The starting design was an antibody Fv set against the PUA domain of tRNA-guanine(15) transglycosylase from Methanococcus maripaludis. All structures and binding outcomes here were predicted, and none was measured.

Target: KYRIVIDSSVEEYARAGKSVYSKFVKDCDPELRPFEEVLVVNSDDELLAYGTTILNGRELMEFDYGVAVTLRGGLK

Starting design, numbered sequentially along each chain: VH: QVQLVQSGAEVKKPGASVKVSCKGSGYTFTDHMIHWVRQAPGQRLEWIGEIYPGDGEAKYNQKFKGRVTLTVDISASTAYMELSSLRSEDTAVYYCARMEQDPTPYLEIWGQGTLVTVSS VL: DVVMTQSPLSLPVTPGEPASISCRSSQSLLVSSGLNYLNWYLQKPGQSPQLLIYGASNRASGVPDRFSGSGSGTDFTLKISRVEAEDVGVYYCMQGIKAPITFGQGTKVEIK

Structure prediction before any mutation:
Amino acid sequence: KYRIVIDSSVEEYARAGKSVYSKFVKDCDPELRPFEEVLVVNSDDELLAYGTTILNGRELMEFDYGVAVTLRGGLK
Amino acid sequence: QVQLVQSGAEVKKPGASVKVSCKGSGYTFTDHMIHWVRQAPGQRLEWIGEIYPGDGEAKYNQKFKGRVTLTVDISASTAYMELSSLRSEDTAVYYCARMEQDPTPYLEIWGQGTLVTVSS
Amino acid sequence: DVVMTQSPLSLPVTPGEPASISCRSSQSLLVSSGLNYLNWYLQKPGQSPQLLIYGASNRASGVPDRFSGSGSGTDFTLKISRVEAEDVGVYYCMQGIKAPITFGQGTKVEIK
């Protein structure tokens, strides 16, 4: 599935369209590739934003630094 | 303009503690991680740790774990680094720096530095 | 820990001439999107470090175009096409791939 689950602490940031850092990625498909179109959701599977990955799925789960997803739009 | 302004120089005796402040202005304080880096005379820059003001979560260089505590006061837009059980080897300039990620991570904005001198 | 190794450690230069500084990391700094988590800083005498290059090759705002960065993976180079007197100081590379964040030993550039 092309979705990334983020930490609740940055949910409002994602809704505002701010880029999501890898530190806050809680779950994703480890087979995601960089530059994939993804949906950003919270733990309740609510859609927060959408955009493009910068890291692959394994990096997203492991890295503390770097932009995870460049957002094109947030859902306030 | 974005700034990080640190507290003034400190002179301490071995065994004491020091708490350095780093006040951010010109940006939303909770949007960026604050990193702490020190530089002893004639030596390279050394990373102490980081804290995310948004959740207060800190990560430490294991070299300093047990002696360093990083905290934030969001209402004052200020980060703090406290180093305990000071030794003469802790004499250094201590910097705070704000991390930018665009999209790669880098320390773009640095405080002016705080000299901590530990002498008997 | 990722070890960052710079060479040379001391670089006396004549104004107007080019300068080149090498930085090698013990682990790859290249991520899957083709980006490198490698940065260069200049610390002028008595000052805080200032960012010169981020992402291996991108000049920070206000940095003159005589500064350029290149390299990928484990081997990186900072070049100054024509050294000016204001360029003196210590240059550091920094990796942002893995905590603890680490810096090179520094390269002291001075006018001879």
């Amino acid at each position: 599935k092309y979705r990334i689950v983020i930490d609740s602490s940055v949910e409002e940031y994602a809704r505002a369209g701010k880029s999501v850092y890898s530190k806050f990625v809680k779950d994703c498909d480890p087979e995601l590739r960089p530059f994939e179109e993804v949906l950003v959701v919270n733990s309740d599977d609510e859609l927060l934003a959408y955009g493009t990955t910068i890291l692959n799925g394994r990096e997203l789960m492991e890295f503390d630094y770097g932009v995870a997803v460049t957002l094109r739009g947030g859902l306030k | 303009q974005v700034q990080l302004v640190q507290s003034g120089a400190e002179v301490k005796k071995p065994g004491a503690s020091v708490k350095v402040s780093c006040k951010g202005s010109g940006y939303t304080f909770t949007d960026h991680m604050i990193h702490w880096v020190r530089q002893a005379p004639g030596q390279r820059l050394e990373w102490i740790g980081e804290i995310y003001p948004g959740d207060g979560e800190a990560k430490y260089n294991q070299k300093f774990k047990g002696r360093v505590t990083l905290t934030v006061d969001i209402s004052a837009s200020t980060a703090y680094m406290e180093l305990s059980s000071l030794r003469s080897e802790d004499t250094a300039v201590y910097y705070c720096a704000r991390m930018e990620q665009d999209p790669t991570p880098y320390l773009e904005i640095w405080g002016q530095g705080t000299l901590v001198t530990v002498s008997s | 820990d990722v070890v960052m190794t710079q060479s040379p450690l001391s670089l006396p230069v004549t104004p107007g001439e080019p300068a080149s500084i090498s930085c090698r990391s013990s682990q790859s700094l290249l991520v899957s999107s083709g980006l490198n988590y490698l940065n260069w800083y200049l610390q002028k005498p008595g000052q805080s470090p200032q960012l010169l290059i981020y992402g291996a090759s991108n000049r920070a705002s206000g940095v003159p175009d005589r500064f350029s960065g290149s390299g990928s993976g484990t081997d990186f180079t900072l070049k100054i096409s024509r050294v000016e007197a204001e360029d003196v100081g210590v240059y550091y590379c920094m990796q942002g791939i893995k905590a603890p964040i680490t810096f090179g030993q520094g390269t002291k550039v001075e006018i001879k």

Target Tyr65 sat at the centre, surrounded by heavy-chain Met33, His35, Glu50, Met99 and Pro105 and light-chain Ala99 and Ile101. Beside it, heavy-chain Gln101 lay against target Tyr21 and hydrogen-bonded to the Gly66 backbone. The first two heavy-chain loops reached target Tyr13, Lys23 and Phe24, while light-chain Ser32 and Ser33 bonded to the target's Ile54–Glu59 stretch.

## Mutant 1

Heavy-chain M99F and Q101V with light-chain V31R gave a large predicted loss. No reliable complex emerged, so the cause is uncertain. Valine could not have kept the glutamine's side-chain bond to target Gly66, and phenylalanine may have crowded Tyr65.

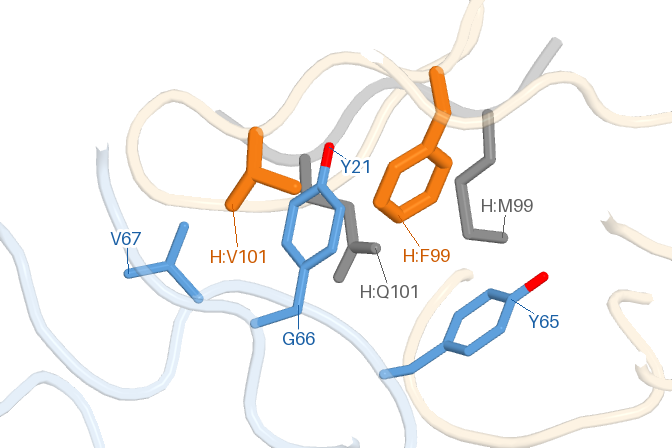
Heavy-chain Q101V and M99F near target Tyr21, Tyr65 and Gly66, with old side chains gray, new ones orange and target residues blue. Dashes in these pictures mark polar contacts in a single prediction; some don't hold up in repeat predictions, and the text doesn't count them.

## Mutant 2

With heavy-chain H32W, M33R and E50Y, computed binding went down sharply. Again the binder could not be placed reliably. Plausibly, arginine was repelled by target Lys23, and replacing the glutamate disturbed its hydrogen bond to target Tyr65.

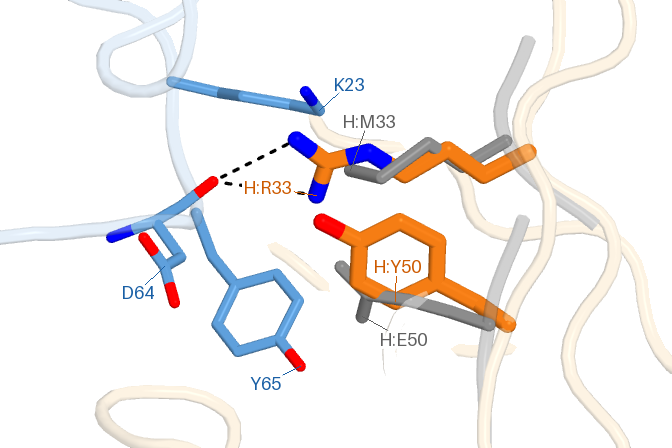
Heavy-chain M33R and E50Y near target Lys23, Asp64 and Tyr65.

## Mutant 3

Heavy-chain D31E and D102E with light-chain I101L were expected to enhance affinity, and this became the working design. Heavy-chain Asp102 had made no stable contact, whereas glutamate, one carbon longer, hydrogen-bonded to target Ser19 and Tyr21 and lay against Val67, which heavy-chain Pro103 released. Heavy-chain Glu31 traded a hydrogen bond to target Tyr13 for a salt bridge with Lys18, and the leucine stayed against Tyr65. Extra reach probably helped, though no edit was tested alone.

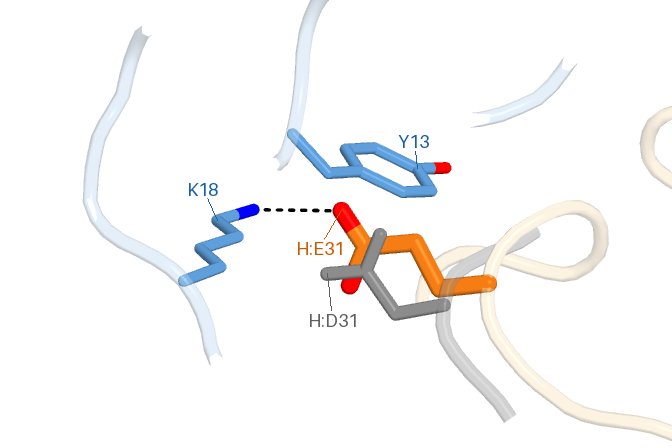
Heavy-chain D31E near target Tyr13 and Lys18.

## Mutant 4

Light-chain V31T, G96A and I97T brought a predicted gain and were carried forward. Light-chain Thr31 kept target Leu55 but left Phe63, which light-chain Tyr37 now touched. Contacts at the other edited positions were unchanged, so the structure offered little explanation.

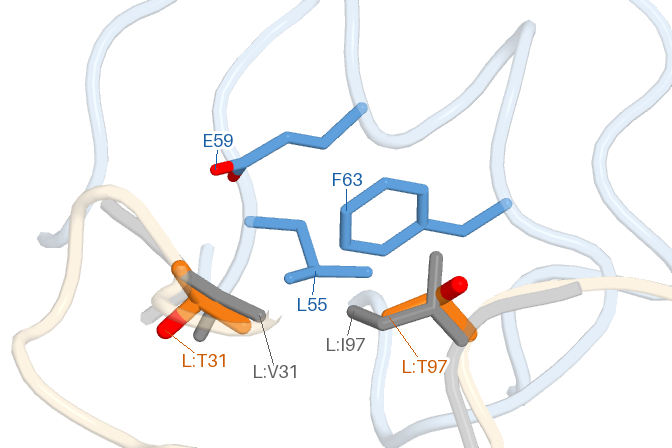
Light-chain I97T and V31T near target Leu55, Glu59 and Phe63.

## Mutant 5

The mutant carrying heavy-chain D55H and E102S with light-chain S33F was inferior by the score to the working design. Each edit removed hydrogen bonding to the target: histidine to Ser9, serine to Ser19 and Tyr21, and phenylalanine to the Ile54 backbone. New packing on target Phe24 and Leu55 apparently did not compensate.

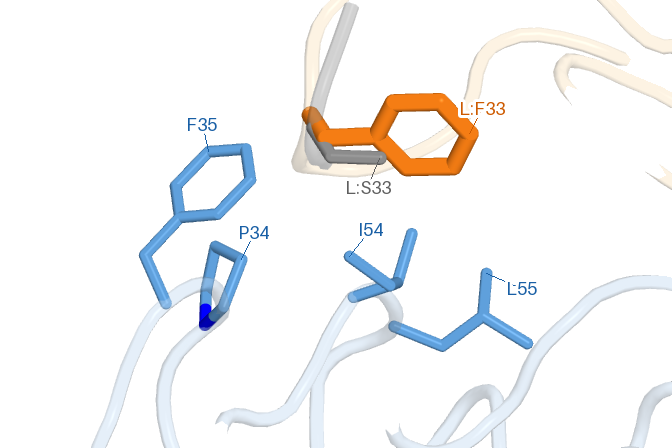
Light-chain S33F near target Phe35, Ile54 and Leu55.

## Mutant 6

Heavy-chain M33F and Q101I with light-chain T31V were expected to reduce affinity greatly. Isoleucine covered target Tyr21, Gly66 and Val67 but lacked an amide to bond with the Gly66 backbone. Phenylalanine lost the methionine's contact with target Tyr65, and the salt bridge to target Lys23 shifted from heavy-chain Glu50 to Glu57. Any of these could have contributed.

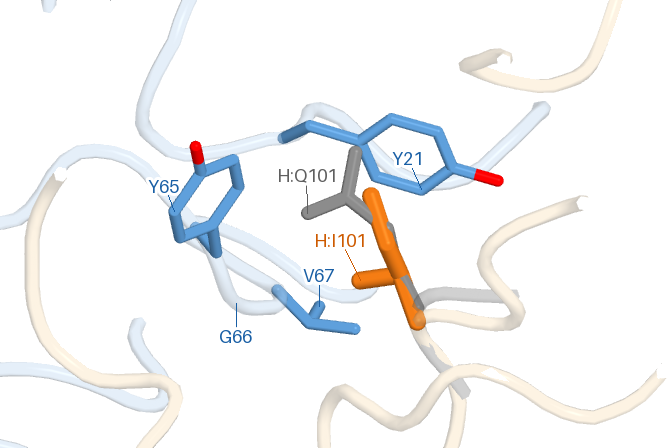
Heavy-chain Q101I near target Tyr21, Gly66 and Val67.

## Mutant 7

Heavy-chain E102M with light-chain T97I and A99K produced a large predicted loss. Methionine still touched target Val67 but gave up the bonds to Ser19 and Tyr21, suggesting that length without a carboxylate was insufficient. The lysine formed a salt bridge with target Asp64, but the backbone bonds from light-chain positions 97 and 99 to that residue disappeared.

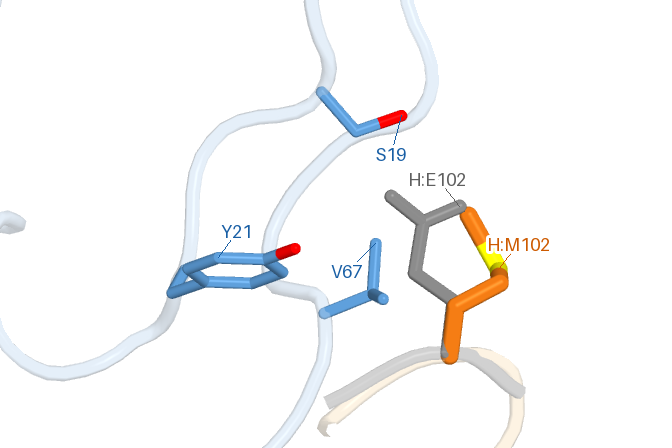
Heavy-chain E102M near target Ser19, Tyr21 and Val67.

## Mutant 8

After heavy-chain Y52F, E57K and E108D, computed binding went up slightly, and all three entered the working design. Lysine paired with target Asp7, where glutamate had lacked a stable partner, so the charge reversal may have helped. The aromatic ring kept target Phe24 and exchanged Val10 for Tyr13. Heavy-chain residue 108 made no lasting contact in either form.

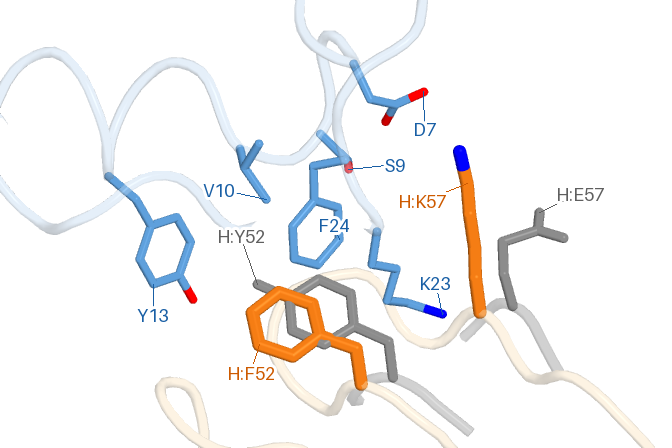
Heavy-chain Y52F and E57K near target Asp7, Val10, Tyr13 and Phe24.

## Mutant 9

Heavy-chain E31D and F52Y with light-chain S33A left computed binding about level and were not kept. The aspartate returned from target Lys18 to Tyr13, the tyrosine returned to Val10, and the bridge to Asp7 disappeared. Alanine still rested on target Phe35 and Ile54 without the serine's hydrogen bond. These contacts seemed negotiable.

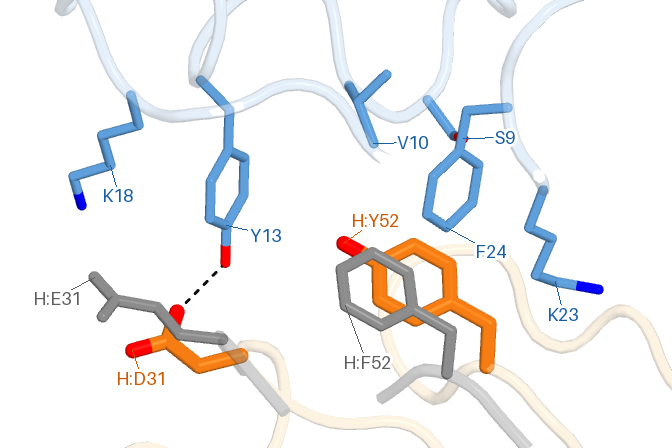
Heavy-chain F52Y and E31D near target Val10, Tyr13, Lys18 and Phe24.

## Mutant 10

Light-chain A96F, T97V and K98H were expected to reduce affinity. Phenylalanine added packing on target Tyr65, but the valine lost the backbone bond to Asp64, and histidine, usually uncharged, lost the lysine's salt bridge with Glu62. The polar losses probably outweighed the extra packing.

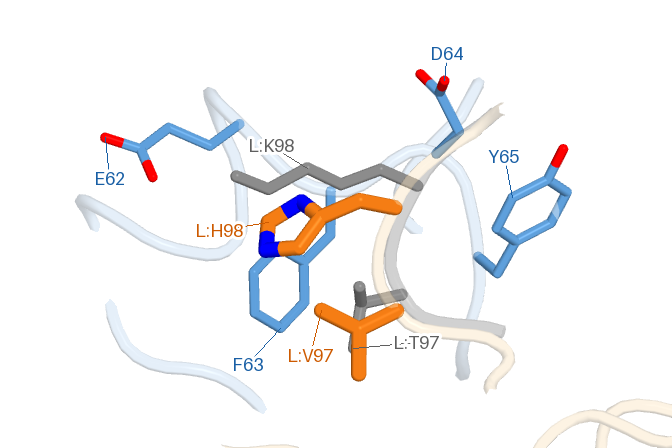
Light-chain T97V and K98H near target Glu62, Phe63 and Asp64.

## Mutant 11

With heavy-chain H35M and P105S and light-chain L35A, computed binding went down. Proline had rested on target Tyr65 and Gly66, whereas serine offered only a hydrogen bond to the Gly66 backbone. Methionine kept the histidine's contact with target Tyr65, and alanine lost a glancing touch on Ile54. Looser packing is one possible cause.

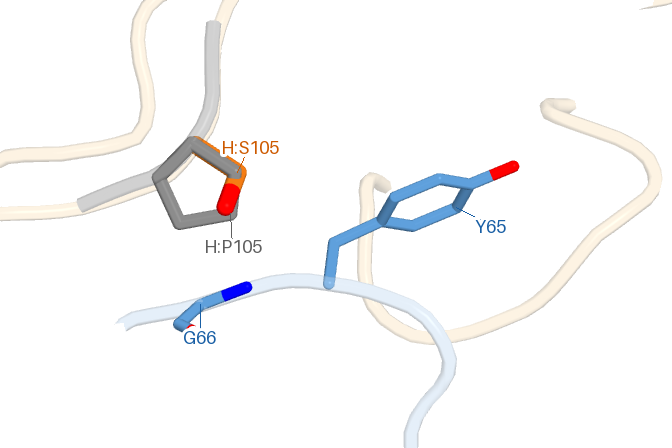
Heavy-chain P105S near target Tyr65 and Gly66.

## Mutant 12

Heavy-chain H35M with light-chain S32M and T97K proved inferior by the score. Light-chain Met32 kept its backbone bond to target Glu59 but lost the bonds that the serine hydroxyl had made to Asn56 and Glu59. The new lysine touched target Glu62, while light-chain Lys98 lost its bridge there. Heavy-chain H35M, shared with the previous mutant, may also have cost something.

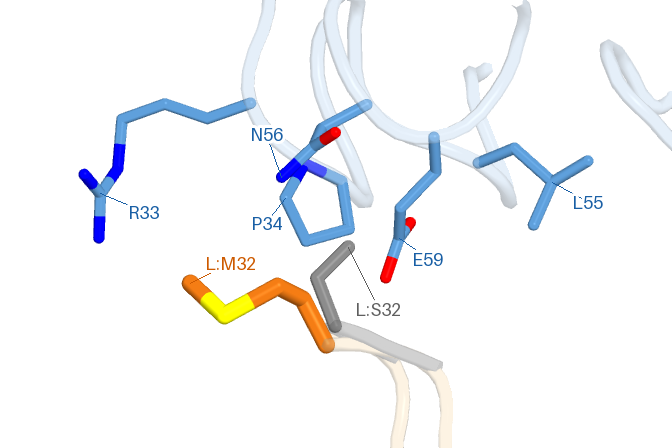
Light-chain S32M near target Pro34, Asn56 and Glu59.

## Mutant 13

Heavy-chain F52Y and Q101I with light-chain T97I sent computed binding far down. Heavy-chain Ile101 again traded the bond to target Gly66 for broader packing, and neighbouring Glu102 lost its bond to target Tyr21. The light-chain isoleucine kept the threonine's contacts, and the tyrosine had been tolerated in mutant 9, making Q101I the likeliest cause.

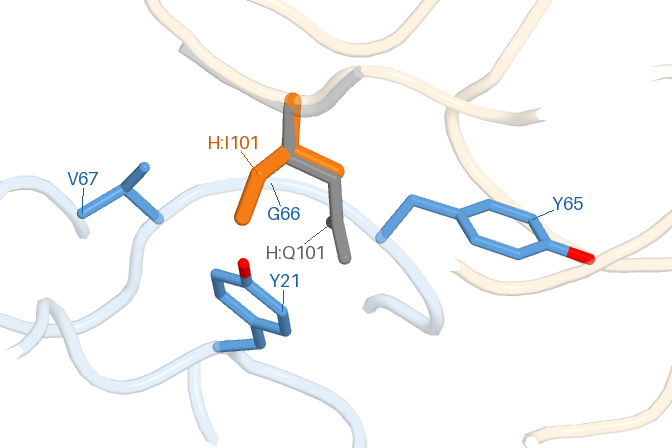
Heavy-chain Q101I beside target Tyr21, Tyr65, Gly66 and Val67.

## Mutant 14

Heavy-chain E31D and M33F with light-chain Y37F made no appreciable predicted difference, and the working design stood. This time aspartate retained the bridge to target Lys18. Light-chain Phe37 still touched target Phe63 and Gly66, so the hydroxyl seemed dispensable. Heavy-chain Phe33 exchanged target Tyr65 for Phe24, and its tolerance here cast further suspicion on Q101I in mutant 6.

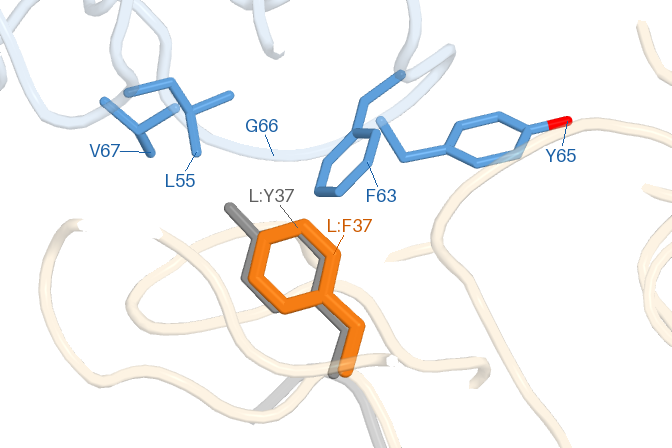
Light-chain Y37F near target Phe63 and Gly66.

## Mutant 15

Heavy-chain Q101Y and E102G with light-chain T97L were far inferior by the score. Tyrosine spread over target Ser19, Val20, Tyr21 and Val67 without bonding to Gly66, and glycine gave up the bonds to Ser19 and Tyr21. Leucine preserved the threonine's contacts, so the heavy-chain pair was probably responsible.

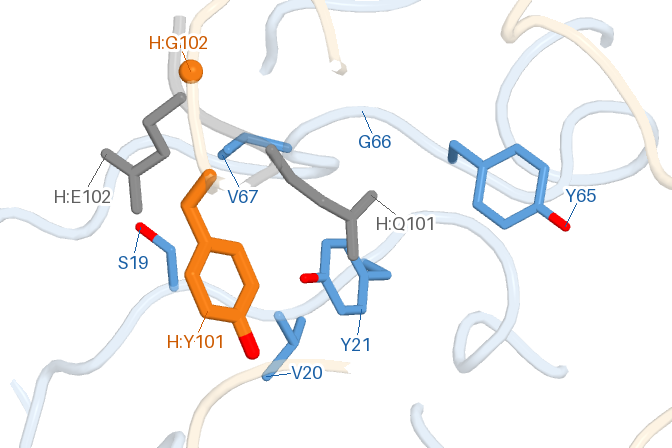
Heavy-chain Q101Y and E102G near target Ser19, Tyr21, Gly66 and Val67.

## The final design

Mutant 8 was the best overall, a large predicted gain over the start with a confidently modelled interface. It carried heavy-chain D31E, Y52F, E57K, D102E and E108D, and light-chain V31T, G96A, I97T and I101L.

Final design: VH: QVQLVQSGAEVKKPGASVKVSCKGSGYTFTEHMIHWVRQAPGQRLEWIGEIFPGDGKAKYNQKFKGRVTLTVDISASTAYMELSSLRSEDTAVYYCARMEQEPTPYLDIWGQGTLVTVSS VL: DVVMTQSPLSLPVTPGEPASISCRSSQSLLTSSGLNYLNWYLQKPGQSPQLLIYGASNRASGVPDRFSGSGSGTDFTLKISRVEAEDVGVYYCMQATKAPLTFGQGTKVEIK

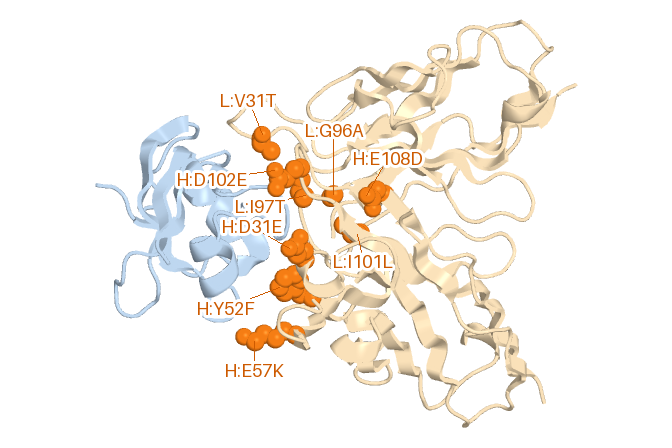
The final complex, with the target pale blue, the binder pale orange and side chains that differ from the start as orange spheres.

## What the target wants

Because edits came in groups, preferences at single positions remain inferences. The predictions favored enclosing target Tyr65 with heavy-chain His35, Glu50, Met99 and Pro105 and an aliphatic residue at light-chain 101. Next to that core, they favored a glutamine amide at heavy-chain 101 for the target's Gly66 backbone, and a long acid at heavy-chain 102 for target Ser19 and Tyr21. Every mutant replacing that glutamine showed a large predicted loss.

On the light chain, they favored a small hydroxyl at 32 for target Asn56 and Glu59, lysine at 98 for target Glu62, and backbone bonds from 97 and 99 to target Asp64. Lysine at heavy-chain 57, facing target Asp7, offered perhaps a small benefit. Either acid was tolerated at heavy-chain 31, as was phenylalanine or tyrosine at heavy-chain 52 and light-chain 37. The main thing to avoid was trading the key hydrogen bonds for hydrophobic bulk, which repeatedly accompanied lower computed binding even when it added contact.